# Design review: a minibinder for a Filifactor HesB-like selenoprotein

The target was a HesB-like selenoprotein from Filifactor, possibly a single domain of it: MIRFSHSYVFIQSQGGNNMSIRMNKEAADALKELLTSKGIEATDIRVFVAGFSCSGPQFNLAIDPAKEGDYSVEIDGFTLRAEQKLIDEFGGFEIKHFSDGTNSGIYIEPDIKPQSSCSSCGGGCH

The starting design was a 72-residue minibinder: PTIFIANNELFYIDAIDGIIYLYTDKEEVKFPVKGDYFEVIAEFDGIRYRFMIVRDKNDPNKWYASARPIPN

Folding the sequences together gives this model.
Amino acid sequence: MIRFSHSYVFIQSQGGNNMSIRMNKEAADALKELLTSKGIEATDIRVFVAGFSCSGPQFNLAIDPAKEGDYSVEIDGFTLRAEQKLIDEFGGFEIKHFSDGTNSGIYIEPDIKPQSSCSSCGGGCH
Amino acid sequence: PTIFIANNELFYIDAIDGIIYLYTDKEEVKFPVKGDYFEVIAEFDGIRYRFMIVRDKNDPNKWYASARPIPN
């Protein structure tokens, strides 16, 4: 049988950013500061669907242990997880930090954004 | 309890005997379970939020939530 050494199988890196969950440094720093300020040392972070709005599914972060079927990646000392079905549906997630001087926060964007049928909701979503 | 993040704050959600307990390290609100997904408006630290409450599909005793601040 093919004994695997796979020394000949080149790993086609699609660049350095082939992770299905990504987090920029600003978001990582903000999350670390928040958890540290509350005395929480947990590093297991889950992306999940928290509900639905006029703009489509709403995503959030939770501190949550590993489950079967999770995608996981380690970034900046955190283990970021999401159910693989969620990754398959939305392509992946990006965790970002927003700040405009008076408002700030961590938010999550899916890679595959649901096509809004704003004729009934989008036209009146605001 | 599940810990989730909203508005730079950590929130805790748990359910005991059909009652949802939603709290921070300072304040707690309680409300009956109204379904597998529902919304509640509650105030923490002077800020009103719309909470979206969802039951885990695989563990009926596990709950998640998100929150958005809303104008007073």

Every structure and binding outcome here was predicted by computation, and none was measured.

The site combined a target sheet with a neighboring helix. Binder I3 and I5 paired backbone to backbone with target I63 and L61, while binder L10 rested against the helix at target L34, L35 and K38. Binder Y64 lay over target R46, F48, A62 and D64, and salt bridges ringed the interface. Each variant was compared with its parent, the best design up to that point.

## F4Y and K57T

The F4Y and K57T changes were predicted to hurt binding severely. Binder F4 had packed against target A62, and binder loop residue K57 had formed a salt bridge with target E83. The variant added a hydroxyl at the first position and removed the charge at the second. It could not be placed reliably on the target, leaving no new contacts to interpret.

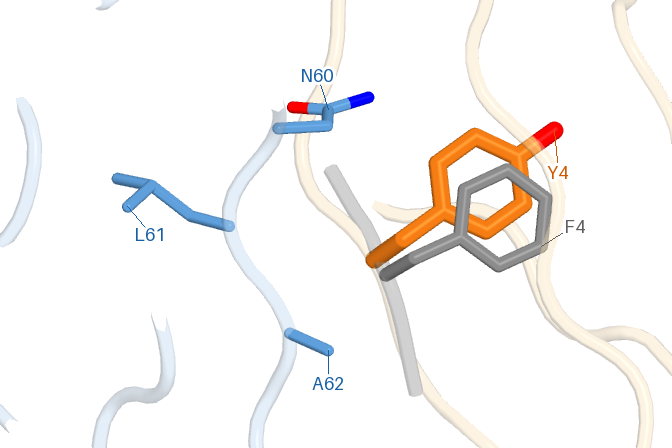
F4Y beside target N60, L61 and A62, with the old side chain gray, the new one orange and target residues blue. Only one of the repeated predictions is pictured each time, with dashes for its possible hydrogen bonds; the discussion ignores those that don't recur across predictions.

## N8T and D25E

Predicted affinity after N8T and D25E stood far below the parent's. Binder N8 had hydrogen-bonded to target S104, including its backbone, whereas the branched threonine only packed there. The longer E25 kept the binder's salt bridge to target K38, but binder R68 stopped packing on target Q58. The lost hydrogen bonds were a plausible cost, though neither mutation was isolated.

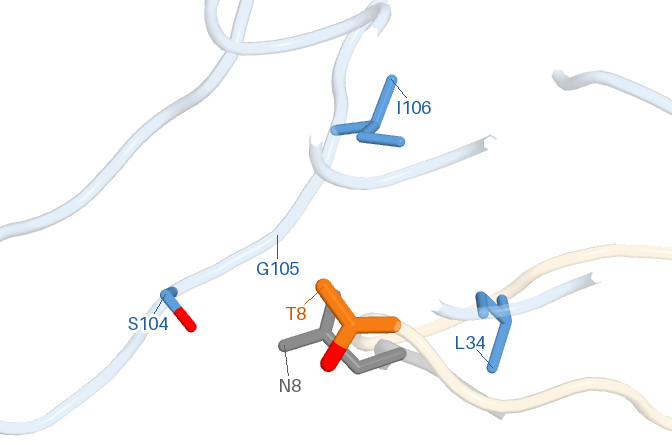
N8T near target L34, S104, G105 and I106.

## N8G, M52Y and R68Y

Where N8G, M52Y and R68Y were made, modelled affinity slipped. Glycine gave up the binder loop's hydrogen bonds to target S104. In the binder's sheet, Y52 retained methionine's contact with target Q58 but not with G51, while Y68 engaged Q58 much as arginine had. Binder I5 also lost its packing on target L61, and binder K57 its salt bridge, so the cost could have had several sources.

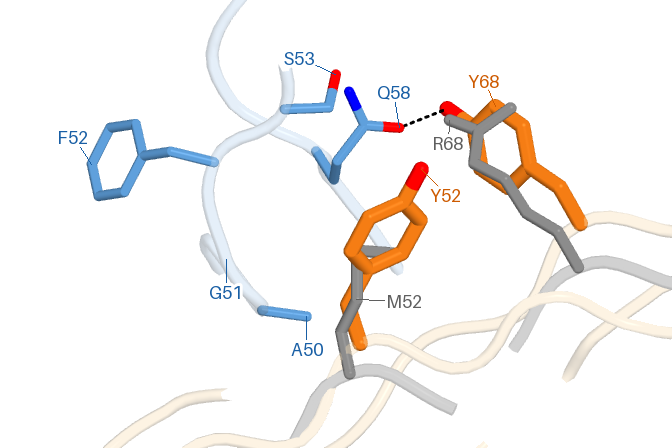
M52Y and R68Y with target A50, G51, F52, S53 and Q58.

## E9Q, D25N and Y37F

Carrying E9Q, D25N and Y37F, the binder was expected to bind worse than the parent. Binder E9 and D25 had both formed salt bridges with target K38. Of their neutral replacements, Q9 made a hydrogen bond and N25 no lasting contact. Binder F37 packed on target G51 as tyrosine had, but binder K57 and R68 lost their contacts. Leaving K38 without an acidic partner may have contributed.

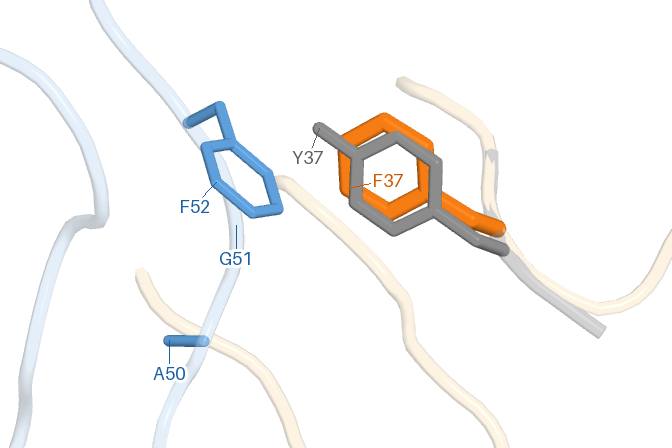
Y37F beside target A50, G51 and F52.

## D56N and Y64F

The D56N and Y64F changes hurt predicted binding badly, and no dependable complex emerged. Binder D56 had paired with target K67, and binder Y64 had hydrogen-bonded to target D64 and K67. Removing the charge and the hydroxyl together probably deprived this polar patch of its partners, even though the aromatic ring remained.

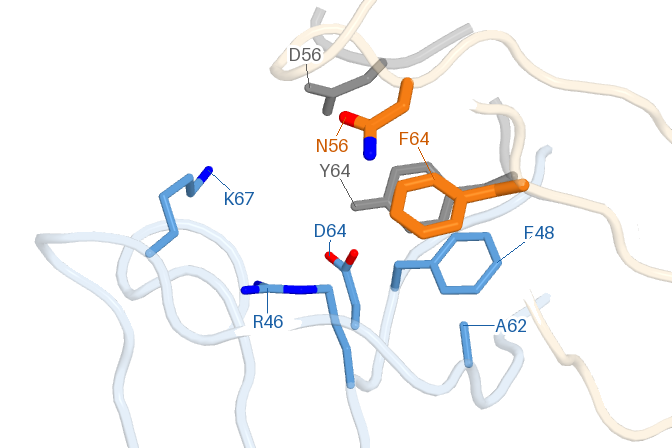
Y64F and D56N with target R46, F48, A62, D64 and K67.

## F4Y and Y37W

Computed affinity after F4Y and Y37W fell far below the parent's, with no trustworthy binding arrangement. Both mutations enlarged binder rings that had lain against small target residues, F4 on A62 and Y37 on G51. F4Y had now given this result with different partners, suggesting that a hydroxyl fitted poorly beside the paired strands, although it was never tried alone.

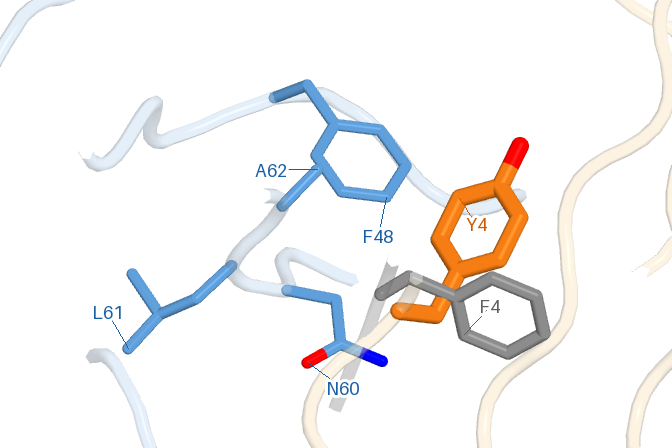
F4Y with target F48, N60, L61 and A62.

## E9Q and K57D

With E9Q and K57D, predicted affinity climbed, and the variant became the parent. Reversing the charge at binder position 57 exchanged a salt bridge with target E83 for one with target K85. Binder Q9 left target K38 and only grazed L34, and binder R68 lost its packing on target Q58. The new ion pair was the likelier benefit, and the E9 salt bridge appeared dispensable while binder D25 remained.

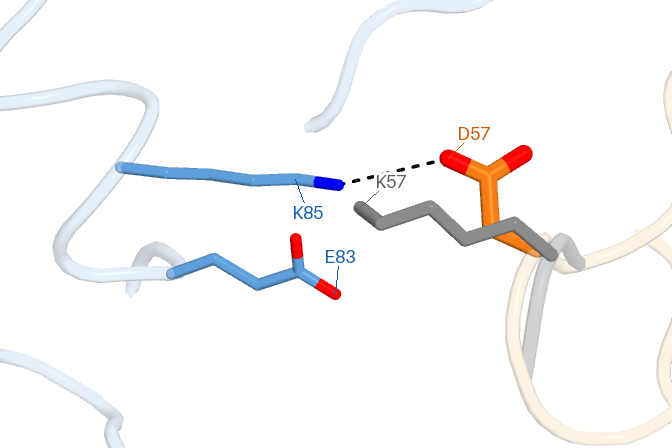
K57D near target E83 and K85.

## M52S and S66G

Carrying M52S and S66G, the binder was predicted to bind better than the parent, and both mutations were kept. Binder M52 had packed on target G51 and Q58, whereas serine hydrogen-bonded to the backbone of target A50. On the neighboring binder strand, G66 surrendered serine's hydrogen bond to target N60 and only brushed A50 and N60. Smaller side chains may have let the sheets settle together more comfortably.

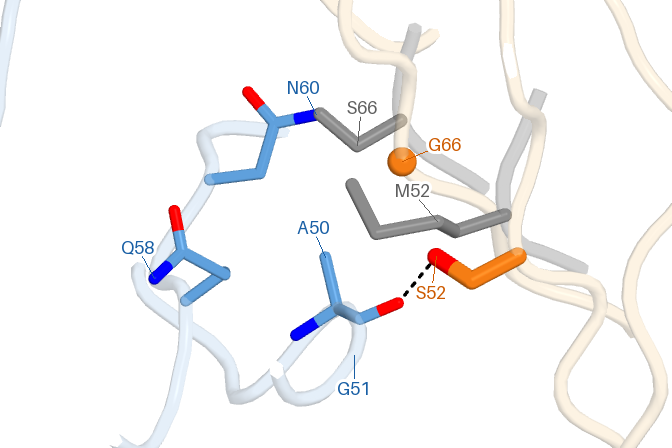
M52S and S66G facing target A50, G51, Q58 and N60.

## V33I and E43V

The V33I and E43V changes were about neutral for predicted binding and were not carried forward. Neither binder position, one in a loop and one in a strand, held a steady target contact before or after. Elsewhere, binder Y37 gained packing on target F52 while binder A65 lost its backbone hydrogen bond to target N60.

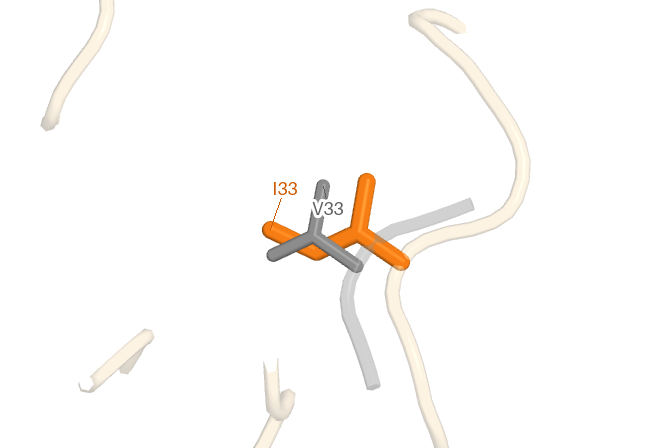
V33I, with no target residue close enough to be drawn.

## Y12W and A67G

Modelled affinity after Y12W and A67G stood above the parent's, and this variant replaced it. Binder Y12 had scarcely reached target I40, but the larger tryptophan packed against it. Binder G67 lost alanine's marginal contact with target N60, and binder D56 came close to the similarly charged target E83. Better cover of the hydrophobic I40 was the most evident explanation, though the glycine may have contributed.

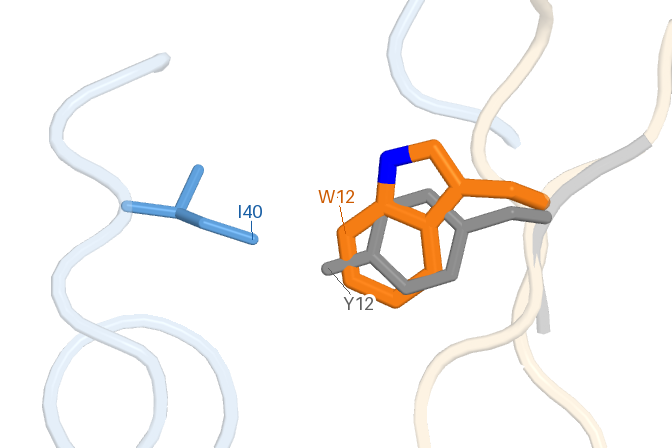
Y12W beside target I40.

## D56N and N58R

Where D56N and N58R were made, predicted affinity dropped. Binder N58 had only skimmed target E83. Arginine there formed salt bridges with target D70 and E83 and hydrogen-bonded to the backbone of target E68, but also approached the positive target R46. Meanwhile, target K67 lost its salt bridge with binder position 56 and its hydrogen bond with binder Y64, and binder K62 separated from target D64. The new contacts apparently did not repay the disruption.

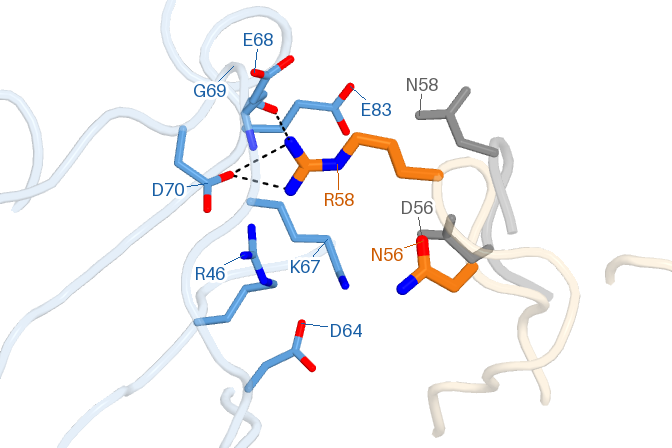
N58R and D56N among target R46, D64, K67, E68, D70 and E83.

## Q9M, K34E and Y64L

Carrying Q9M, K34E and Y64L, the binder was modelled as binding worse than the parent. Binder position 9 still only grazed target L34, and binder position 34 stayed clear of the target. Binder L64 kept the packing on target F48 but lost tyrosine's reach to R46, A62, D64 and K67, including its hydrogen bonds. That looked like the main cost, despite added packing by binder F4, N8 and R68.

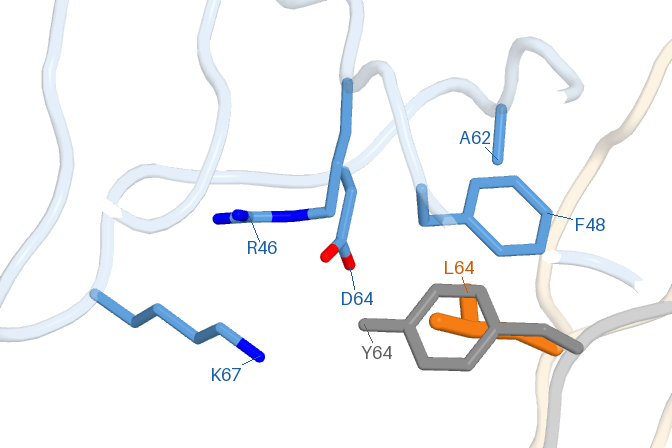
Y64L with target R46, F48, A62, D64 and K67.

## E43V and Y64L

The E43V and Y64L changes hurt computed binding. Binder L64 again packed only on target F48, and binder D56 drew near the negative target D64. Since E43V made no steady contact and had been tolerated in an earlier variant, the result pointed to Y64L. Leucine could supply neither a broad ring nor a hydroxyl.

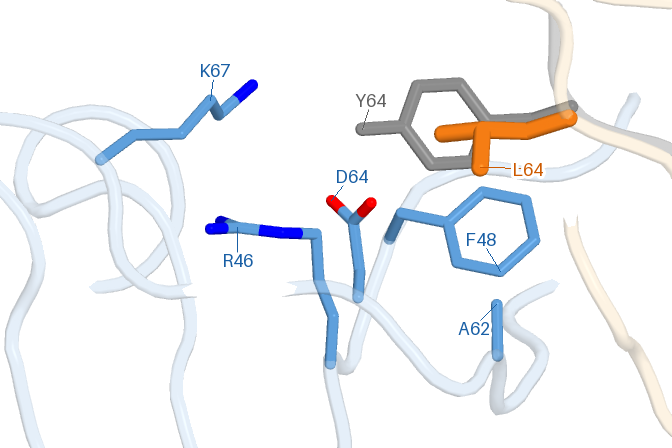
Y64L near target F48, with R46, A62, D64 and K67 around it.

## K30R, E43V and Y64L

Predicted affinity after K30R, E43V and Y64L lay below the parent's. Binder strand positions 30 and 43 stayed out of contact, and binder L64 was once more limited to target F48. Binder V54 also left target A50, and binder Y37 lost a hydrogen bond to the backbone of target F52. The conservative lysine-to-arginine exchange offered no apparent compensation.

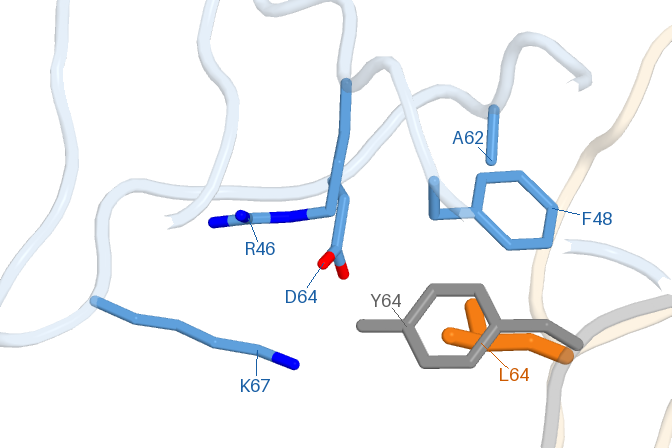
Y64L opposite target R46, F48, A62, D64 and K67.

## Q9M, T24R and I41E

With Q9M, T24R and I41E, expected affinity rose, and all three were carried forward. Binder M9 made only glancing contact with target L34, as glutamine had, and binder position 41 remained out of contact. Binder T24 had not engaged the target, while R24 sat near target K38, normally an unfavorable pairing of charges. Binder N8 gained packing on target G105, but the contacts did not really explain the improvement.

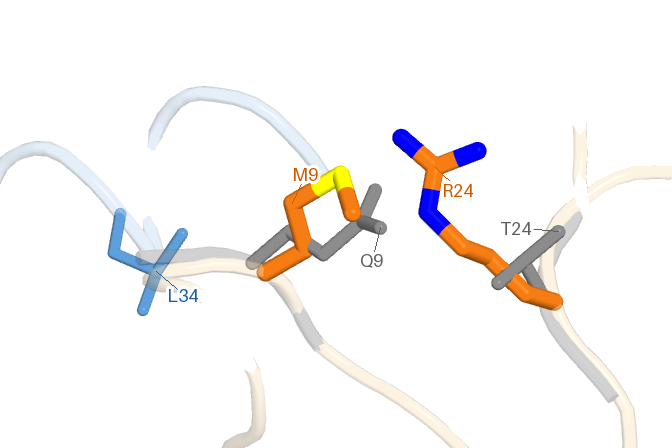
Q9M and T24R, with target L34.

## S52Y and D57S

Carrying S52Y and D57S, the binder was predicted to bind far worse than the parent. Binder Y52 packed on target A50, G51 and Q58 but lost serine's hydrogen bond to the A50 backbone. Binder S57 lost the salt bridge to target K85 and found no replacement. Added bulk seemingly could not substitute for these polar interactions, though their separate costs remained unknown.

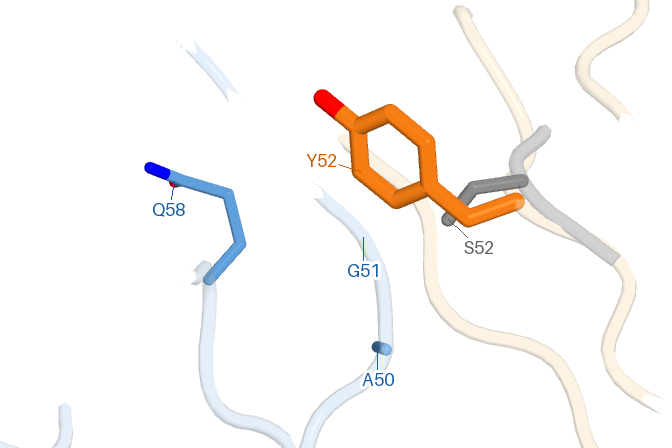
S52Y against target A50, G51 and Q58.

## M9I and D25E

The M9I and D25E changes hurt modelled binding. Binder I9 brushed target L34 as methionine had, and binder E25 preserved the salt bridge to target K38, so the contacts gave no explanation. Both variants containing D25E had fared worse, hinting that the shorter, less flexible aspartate suited this position.

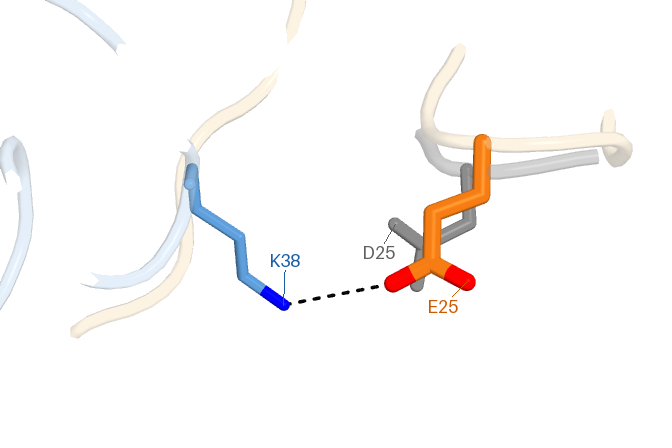
D25E beside target K38.

## N8G and S52Y

Expected affinity after N8G and S52Y stood far below the parent's, and the variant had no reliable placement on the target. Binder N8 had packed on target G105, and binder S52 had hydrogen-bonded to the backbone of target A50. Glycine may have loosened the binder loop, or tyrosine crowded the sheet; the two effects could not be separated.

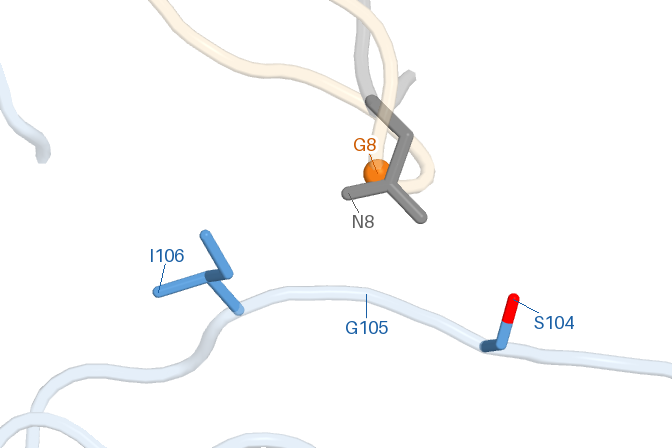
N8G near target S104, G105 and I106.

## The resulting design

The best design was the variant that introduced Q9M, T24R and I41E: PTIFIANNMLFWIDAIDGIIYLYRDKEEVKFPVKGDYFEVEAEFDGIRYRFSIVRDDNDPNKWYAGGRPIPN

Relative to the start, it carried E9M, Y12W, T24R, I41E, M52S, K57D, S66G and A67G. It was predicted to bind far better, with a confidently modelled interface.

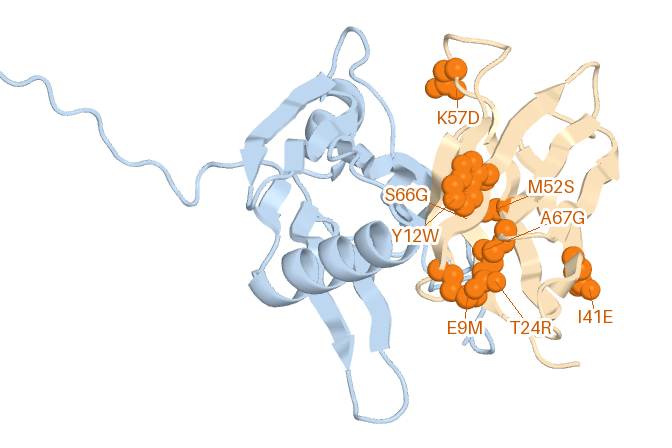
The final complex, with the target pale blue, the binder pale orange and side chains that differ from the start shown as orange spheres.

## What this target wants

The predictions favored a binder that kept the strand pairing of I3 and I5 with target I63 and L61, with hydrophobic side chains at binder positions 5 and 10 against target L34 and its neighbors. These residues were never varied. Binder W12 extended that surface to target I40. The best-supported side-chain preference was tyrosine at binder position 64, with its ring on target F48 and its hydroxyl available to target D64 and K67.

Opposite target A50, G51 and N60, the predictions favored small residues: binder S52, which hydrogen-bonded to the target backbone, and G66. Around the rim, they favored aspartates at binder positions 25, 56 and 57, facing target K38, K67 and K85 respectively.

They argued against tyrosine at binder positions 4 and 52, replacing binder N8, Y37 or Y64, lengthening binder D25, and neutralizing the rim aspartates. Because mutations always came in groups, these preferences remained inferences, strongest where the same outcome recurred with different partners.